The target is an MmgE/PrpD family protein from Bacteria: MAYELELLEAKIPEPFNGSLKLGINHSGKQAATLDLTWTKENFTAQFNGFGPGMPEPAHPTHFIKAAIDAINTNKQSPNESVENVFARLSPSFEI

Starting antibody Fv, with heavy (HC) and light (LC) chains each numbered sequentially: VH: QVQLVQSGAEVKKPGSSVKVSCKASGYTFTDYDISWVRQAPGQGLEYLGIILIGLGIINYNEKFKGRVTITADKSTSTAYMELSSLRSEDTAVYYCARLPVGEDDDDENSGVWGQGTMVTVSS VL: DVVMTQSPLSLPVTLGQPASISCRSSSSLVDYKGITLLYWFQQRPGQSPRRLIYKASNRASGVPDRFSGSGSGTDFTLKISRVEAEDVGVYYCMQDLQFPITFGQGTKLEIK

Structure prediction before any mutation:
Amino acid sequence: MAYELELLEAKIPEPFNGSLKLGINHSGKQAATLDLTWTKENFTAQFNGFGPGMPEPAHPTHFIKAAIDAINTNKQSPNESVENVFARLSPSFEI
Amino acid sequence: QVQLVQSGAEVKKPGSSVKVSCKASGYTFTDYDISWVRQAPGQGLEYLGIILIGLGIINYNEKFKGRVTITADKSTSTAYMELSSLRSEDTAVYYCARLPVGEDDDDENSGVWGQGTMVTVSS
Amino acid sequence: DVVMTQSPLSLPVTLGQPASISCRSSSSLVDYKGITLLYWFQQRPGQSPRRLIYKASNRASGVPDRFSGSGSGTDFTLKISRVEAEDVGVYYCMQDLQFPITFGQGTKLEIK
Repeated sequence: MAYELELLEAKIPEPFNGSLKLGINHSGKQAATLDLTWTKENFTAQFNGFGPGMPEPAHPTHFIKAAIDAINTNKQSPNESVENVFARLSPSFEI
Repeated sequence: QVQLVQSGAEVKKPGSSVKVSCKASGYTFTDYDISWVRQAPGQGLEYLGIILIGLGIINYNEKFKGRVTITADKSTSTAYMELSSLRSEDTAVYYCARLPVGEDDDDENSGVWGQGTMVTVSS
Repeated sequence: DVVMTQSPLSLPVTLGQPASISCRSSSSLVDYKGITLLYWFQQRPGQSPRRLIYKASNRASGVPDRFSGSGSGTDFTLKISRVEAEDVGVYYCMQDLQFPITFGQGTKLEIK
């Protein structure tokens, strides 16, 4: 069973300053969350670990890289908003 | 030849900050992640955080919550770790490393550690 | 956090004899691709750690074939078939499956 990425919250007032909260789901259940926060100077990731009964865990850097790659790969243009990408792929997509 | 060369030893007062540099050479800096690990005298190894150089994304060990800042300068192939609000228990050797993560591509280049930077915190 | 527990913490060995170091993780270290993200490092006195074993059982380049790693899931072993004087130091296991990255307490190998 693969993991799926879900947008839980996006706050992107400006391209250089924002945050995303992403759900990392397995079989329809949220197994973990990934919080991405950026400014002009800083881009951090916090990974809120796997819950009970999680099969097939993966390294957090793998999820971070896969999430960014999947978002960017699914953009229809370079300036498409992250919210619009997730809306088109709703409710989630495989990573 | 892959190398990580760190800045020299530091003696600091409690409450101050220290910034350790880690200059990489012998590989494409943005292709690999840099981790920071410390070792208190006579103690084991403790993870501080990692920077995904190509993406500029950082994960911090929550134990250090807000006291560690990790950065990199791609133009000089140098990573930095800054620890603030120093306490005596922060006395340790601080290492940067290319830790083997997932499917590292090159056996020769995997798992390279810097020489370590001793940071002593005393009044 | 994944807790990594090594035993023994102190390991005196006679030159030329085998040595065995155990490492146990609090949860499985197998990722979704079936890769075991368990690593062994050696730290000689006064030196930085150096890589010995990656992905549970693969010997790093330049590591003598007297070193071997085995195990899966949560139980892992580092073996030295014939201990030499240069093997003195502290041996650490490390998991790299989950943040924070965690290490065992270390096993100090000494010649008795």

All structures and binding effects here are computed predictions; none is measured.

## Round 1: LC D96L

As a result of LC D96L, much of the predicted affinity is lost. The CDR-L3 aspartate rests against target H59 and hydrogen-bonds to it through both backbone and side chain. The variant has no reliable pose, but leucine cannot make the side-chain bond, which is a likely cause.

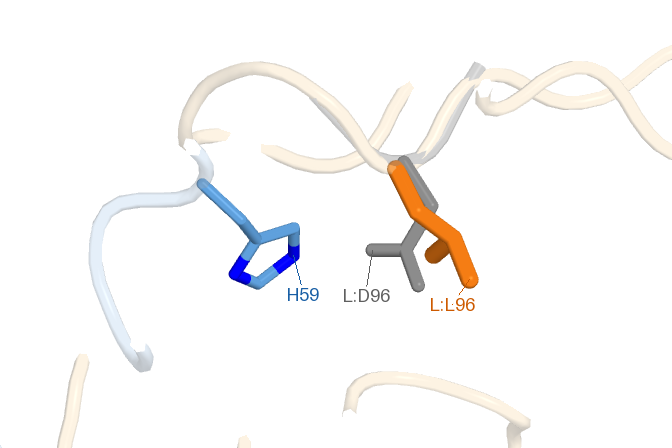
LC D96L laid onto the earlier pose, with the old side chain gray, the new one orange and target H59 blue. Throughout, dashed lines are the polar contacts of just the one model drawn; the text goes by what most predictions agree on, which may be fewer bonds.

## Round 2: HC L55Y

Next is HC L55Y, and predicted affinity improves. In CDR-H2, leucine touches only target K65. Tyrosine also reaches target I68 and D69 and hydrogen-bonds to the latter. Covering more of this helix apparently outweighs the loss of packing between LC D96 and target H59. This becomes the running best.

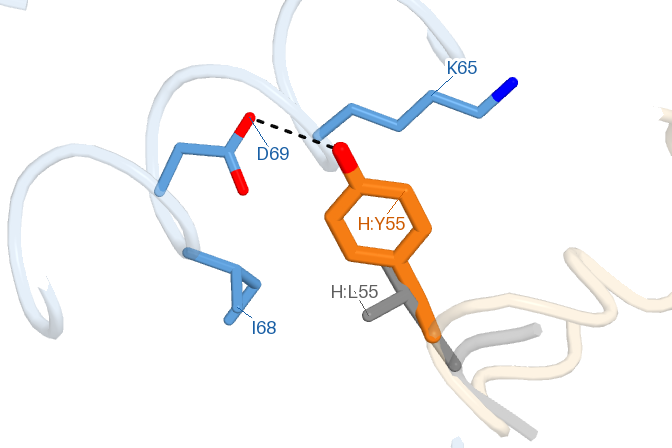
HC L55Y with target K65, I68 and D69.

## Round 3: HC L52D/G56K

The HC L52D/G56K variant, set against the running best, is predicted to be a far weaker binder. In CDR-H2, HC L52 lies against target T61, I64 and K65, while HC G56 grazes target F43. The variant cannot be placed with confidence. Burying a carboxylate could be costly, as could replacing a flexible glycine.

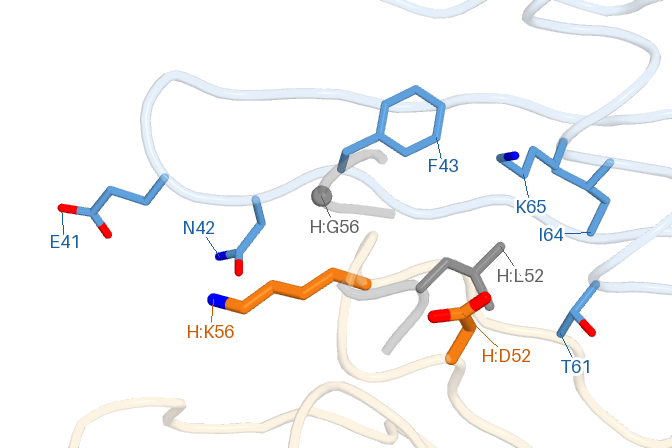
HC L52D/G56K with target F43, T61, I64 and K65.

## Round 4: HC L52E/I58L

As for HC L52E/I58L, it sharply weakens predicted affinity. HC I58 pairs its backbone with target F43 and A45, which leucine could in principle also do. That points to the acid at HC 52, though with paired mutations and no dependable pose this is only an inference.

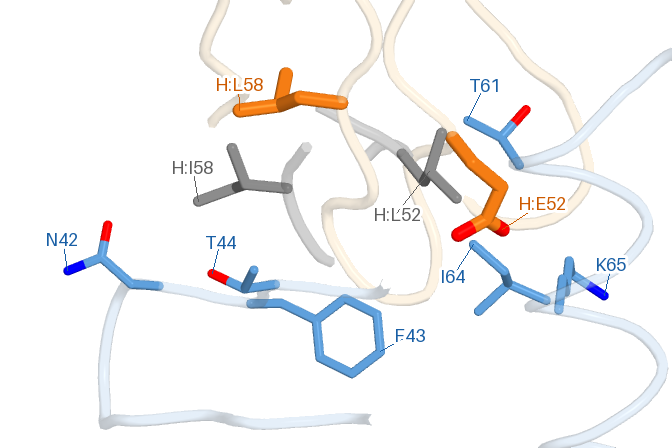
HC L52E/I58L with target N42, F43, T44, T61, I64 and K65.

## Round 5: HC G102L/LC L97K

Introduce HC G102L/LC L97K and what you get is a steep decline in modelled binding. HC G102 in CDR-H3 just brushes target H59, and LC L97 in CDR-L3 sits on target A58. No convincing pose emerges. Leucine may crowd the histidine, or lysine may suit a nonpolar contact poorly.

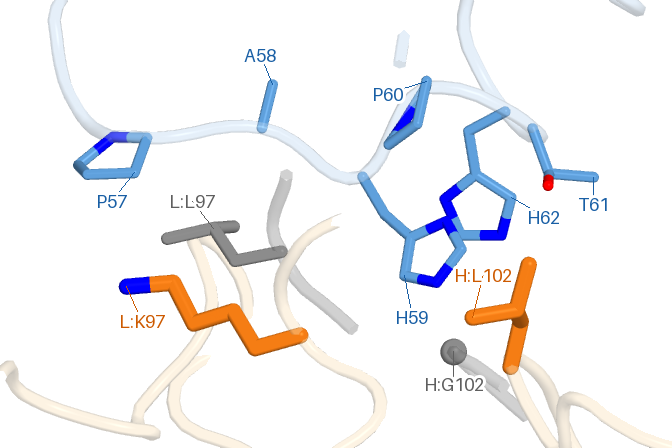
HC G102L/LC L97K with target P57 through H62.

## Round 6: HC I57V/V101T

With HC I57V/V101T, predicted affinity is gained. At HC 57, valine keeps target F43 and A45 but gives up I64 and I68. At HC 101, packing against target H59 gives way to glancing contact with H59, T61 and H62. These thinner contacts do not explain the gain. Both mutations carry forward.

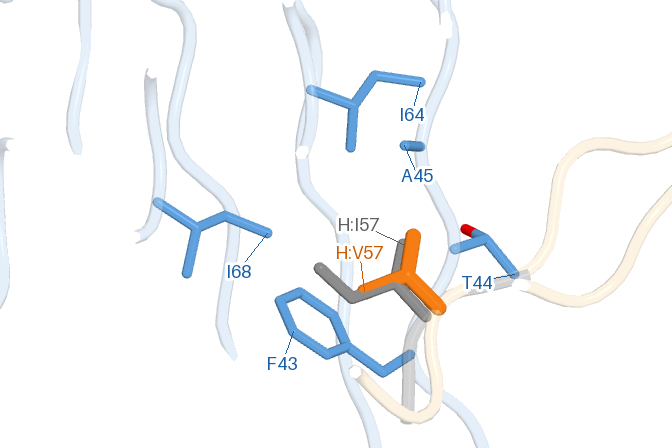
HC I57V with target F43, T44, A45, I64 and I68.

## Round 7: LC Y32S

For LC Y32S, computed affinity is much worse. In the running best, this CDR-L1 tyrosine lies across target E56, P57, A58 and I95, with hydrogen bonds to the backbones of P57 and I95. Serine gives no trustworthy pose and is probably too small to cover that surface.

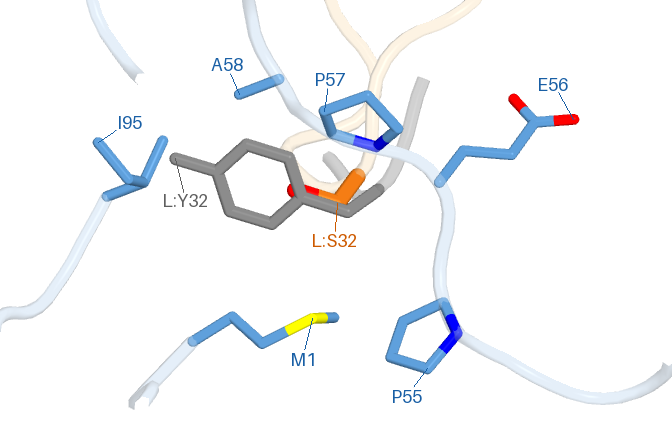
LC Y32S with target M1, P55 through A58, and I95.

## Round 8: HC Y55D/T101H

Compared with the running best, HC Y55D/T101H is expected to bind far more weakly. Aspartate removes the ring spanning target K65, I68 and D69 and may be repelled by D69. Histidine adds bulk where HC T101 only skims the target. Without a settled pose, either could be responsible.

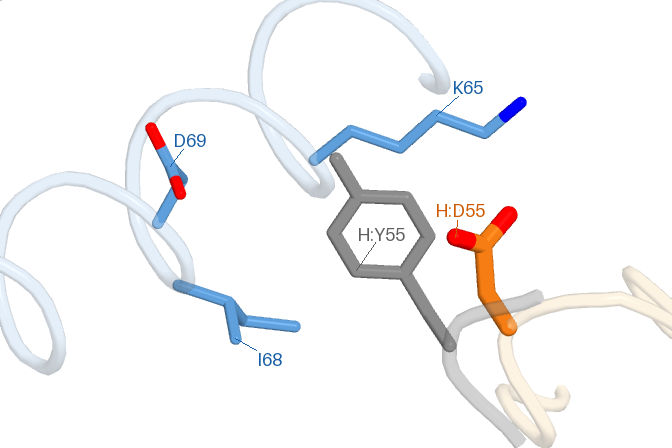
HC Y55D with target K65, I68 and D69.

## Round 9: LC Y32L

LC Y32L weakens predicted affinity. Leucine keeps the backbone bond to target P57 and still touches P57, A58 and I95, but loses the E56 contact and the hydrogen bond to I95. LC S27 also leaves target P52. The penalty is smaller than with serine, suggesting that nonpolar bulk does part of tyrosine's job.

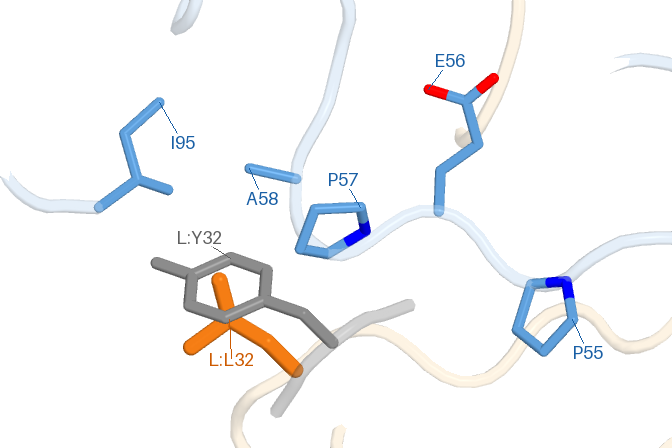
LC Y32L with target P55 through A58 and I95.

## Round 10: HC L52V/LC S27Y

Put in HC L52V/LC S27Y and modelled binding declines. The shorter valine holds target T61 and K65 but misses I64. In CDR-L1, serine's contact with target P52 goes, and tyrosine finds no lasting partner. Either loss could matter.

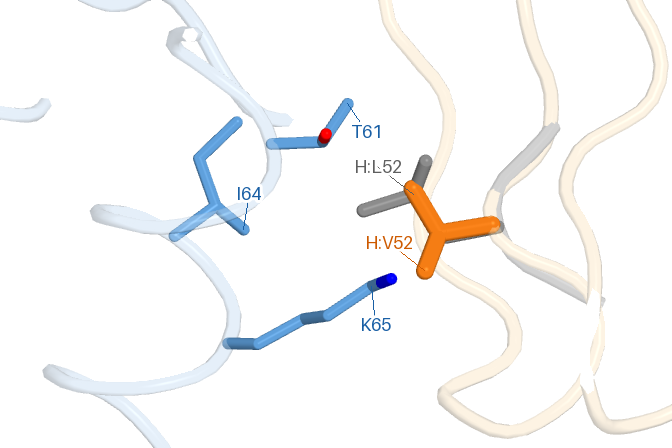
HC L52V with target T61, I64 and K65.

## Round 11: HC Y55D/LC S27Q

HC Y55D/LC S27Q results in a large loss of predicted affinity. Aspartate forms a salt bridge with target K65 but abandons I68 and D69, while glutamine drops the contact with target P52. Elsewhere, HC I58 picks up target T44, HC L52 loses target I64, and LC Y32 stops packing against target P57. Both variants carrying HC Y55D fare badly, which suggests that a charge pair is a poor substitute for the ring.

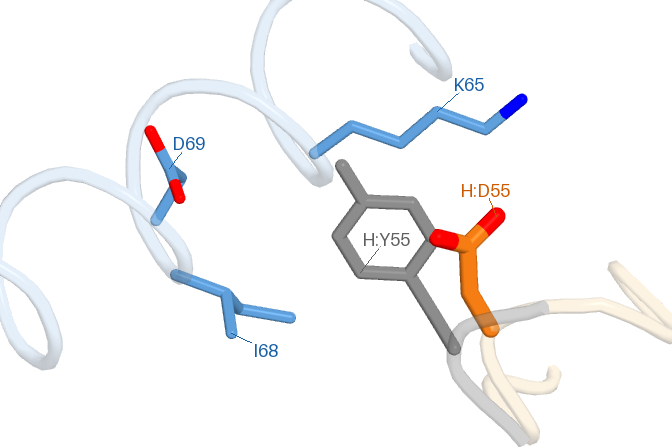
HC Y55D beside target K65, I68 and D69.

## Round 12: HC L52F/LC L37F

Next comes HC L52F/LC L37F, and computed affinity improves. HC F52 retains target T61 and K65, though not I64. In CDR-L1, LC F37 meets target H59, where leucine had no steady contact, and the HC G102 backbone gains a hydrogen bond to the same histidine.

Against that, HC Y55 loses its bond to target D69, and LC S27 and Y32 lose packing with target P52 and P57, respectively. Enclosing target H59 more fully may account for the net gain, but neither mutation is tested alone. The pair joins the running best.

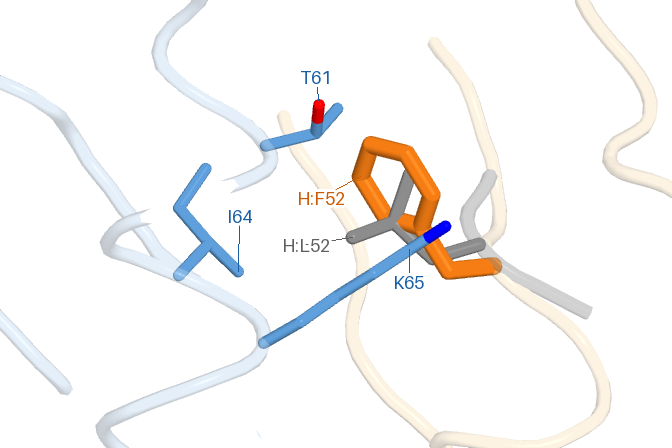
HC L52F with target T61, I64 and K65.

## Round 13: LC Q98F/F99S

The LC Q98F/F99S variant is a much weaker predicted binder than the running best. In CDR-L3, LC Q98 rests on target F50, and LC F99 on target H59, P60 and I64. The new phenylalanine only grazes target G51 and P57, and the serine target F47 and P60. The pose shifts, and HC V57 loses target F43. A ring one position earlier apparently cannot fill the same space.

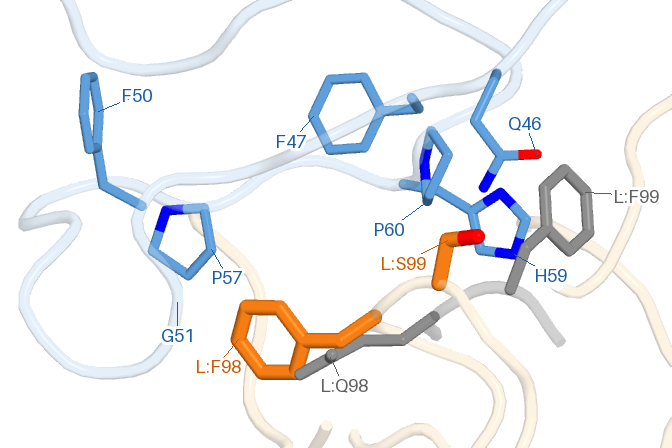
LC Q98F/F99S with target F47, F50, G51, P57, H59 and P60.

## Round 14: HC V57I/N59V

HC V57I/N59V greatly weakens modelled affinity. By now HC V57 touches target F43, I64 and I68, and isoleucine keeps only the helix contacts. At HC 59, valine trades asparagine's hydrogen bond to the target A45 backbone for packing against target F47. HC E62 gains a bond to target Q46, but LC Y32 loses target I95 and LC F99 loses target H59 and P60. The asparagine may help align the whole Fv, although its effect is not isolated.

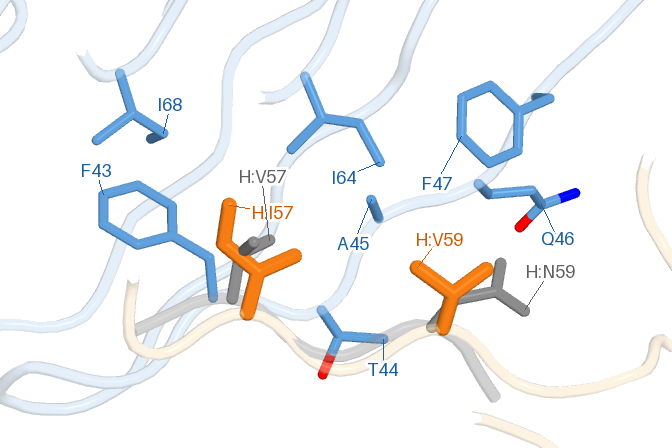
HC V57I/N59V with target F43 through F47, I64 and I68.

## Round 15: LC Y32N/F37L

Introduce LC Y32N/F37L and you get a large drop in predicted binding. Asparagine keeps the backbone bond to target P57 and contact with A58, but loses M1, E56 and I95. Leucine hardly reaches target H59. The binder shifts, costing HC G56 its backbone bond to target F43, and HC V57 and I58 their respective contacts with target I64 and N42. The missing rings plausibly braced the pose.

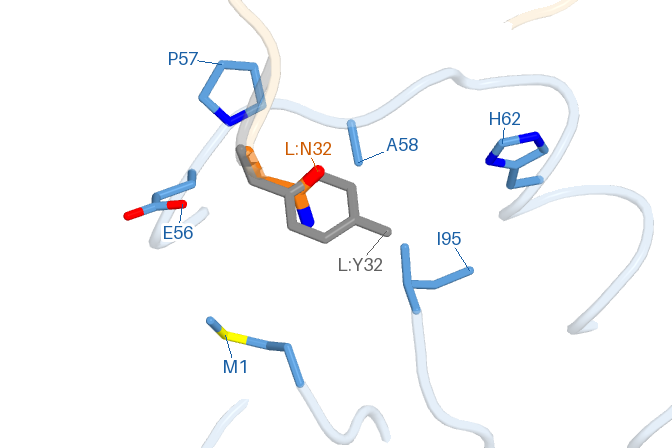
LC Y32N with target M1, E56, P57, A58, H62 and I95.

## The overall best and what the target favors

The round 12 design ranks highest. It carries HC L52F/L55Y/I57V/V101T and LC L37F, and is predicted to bind far better than the start, with a confidently modelled interface.

Its sequence: VH: QVQLVQSGAEVKKPGSSVKVSCKASGYTFTDYDISWVRQAPGQGLEYLGIIFIGYGVINYNEKFKGRVTITADKSTSTAYMELSSLRSEDTAVYYCARLPTGEDDDDENSGVWGQGTMVTVSS VL: DVVMTQSPLSLPVTLGQPASISCRSSSSLVDYKGITFLYWFQQRPGQSPRRLIYKASNRASGVPDRFSGSGSGTDFTLKISRVEAEDVGVYYCMQDLQFPITFGQGTKLEIK

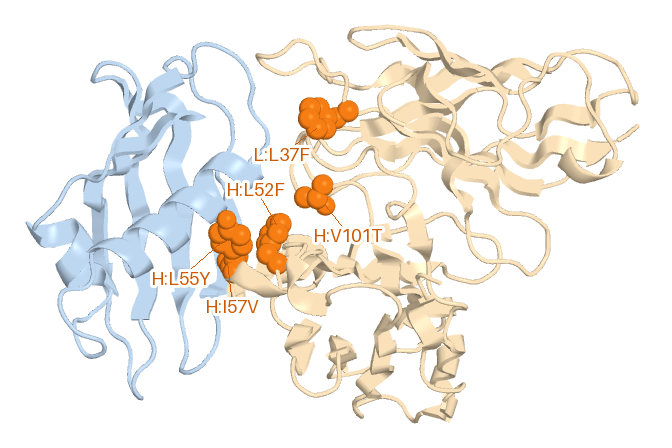
The final complex, with the target pale blue, the binder pale orange and side chains that differ from the start as orange spheres.

Along the target helix from T61 to D69, the predictions favor large, uncharged side chains: tyrosine at HC 55 and phenylalanine or leucine at HC 52, with valine nearby at HC 57. The target strand at F43 and A45 takes backbone pairing from HC G56 and I58, plus a hydrogen bond from HC N59.

Around target H59, the favored arrangement combines hydrogen bonds from LC D96 and the HC G102 backbone with aromatic packing from LC F37 and F99. The neighboring target loop, E56 to A58, prefers tyrosine at LC 32 to leucine, and much prefers it to serine.

The clearest things to avoid are a nonpolar replacement for LC D96 and a smaller residue at LC 32. Paired mutations also argue, less directly, against losing HC N59 or LC F99, and against acids at HC 52 or 55. Although target K65 is charged, the predictions favor packing against it there over offering it a counter-charge.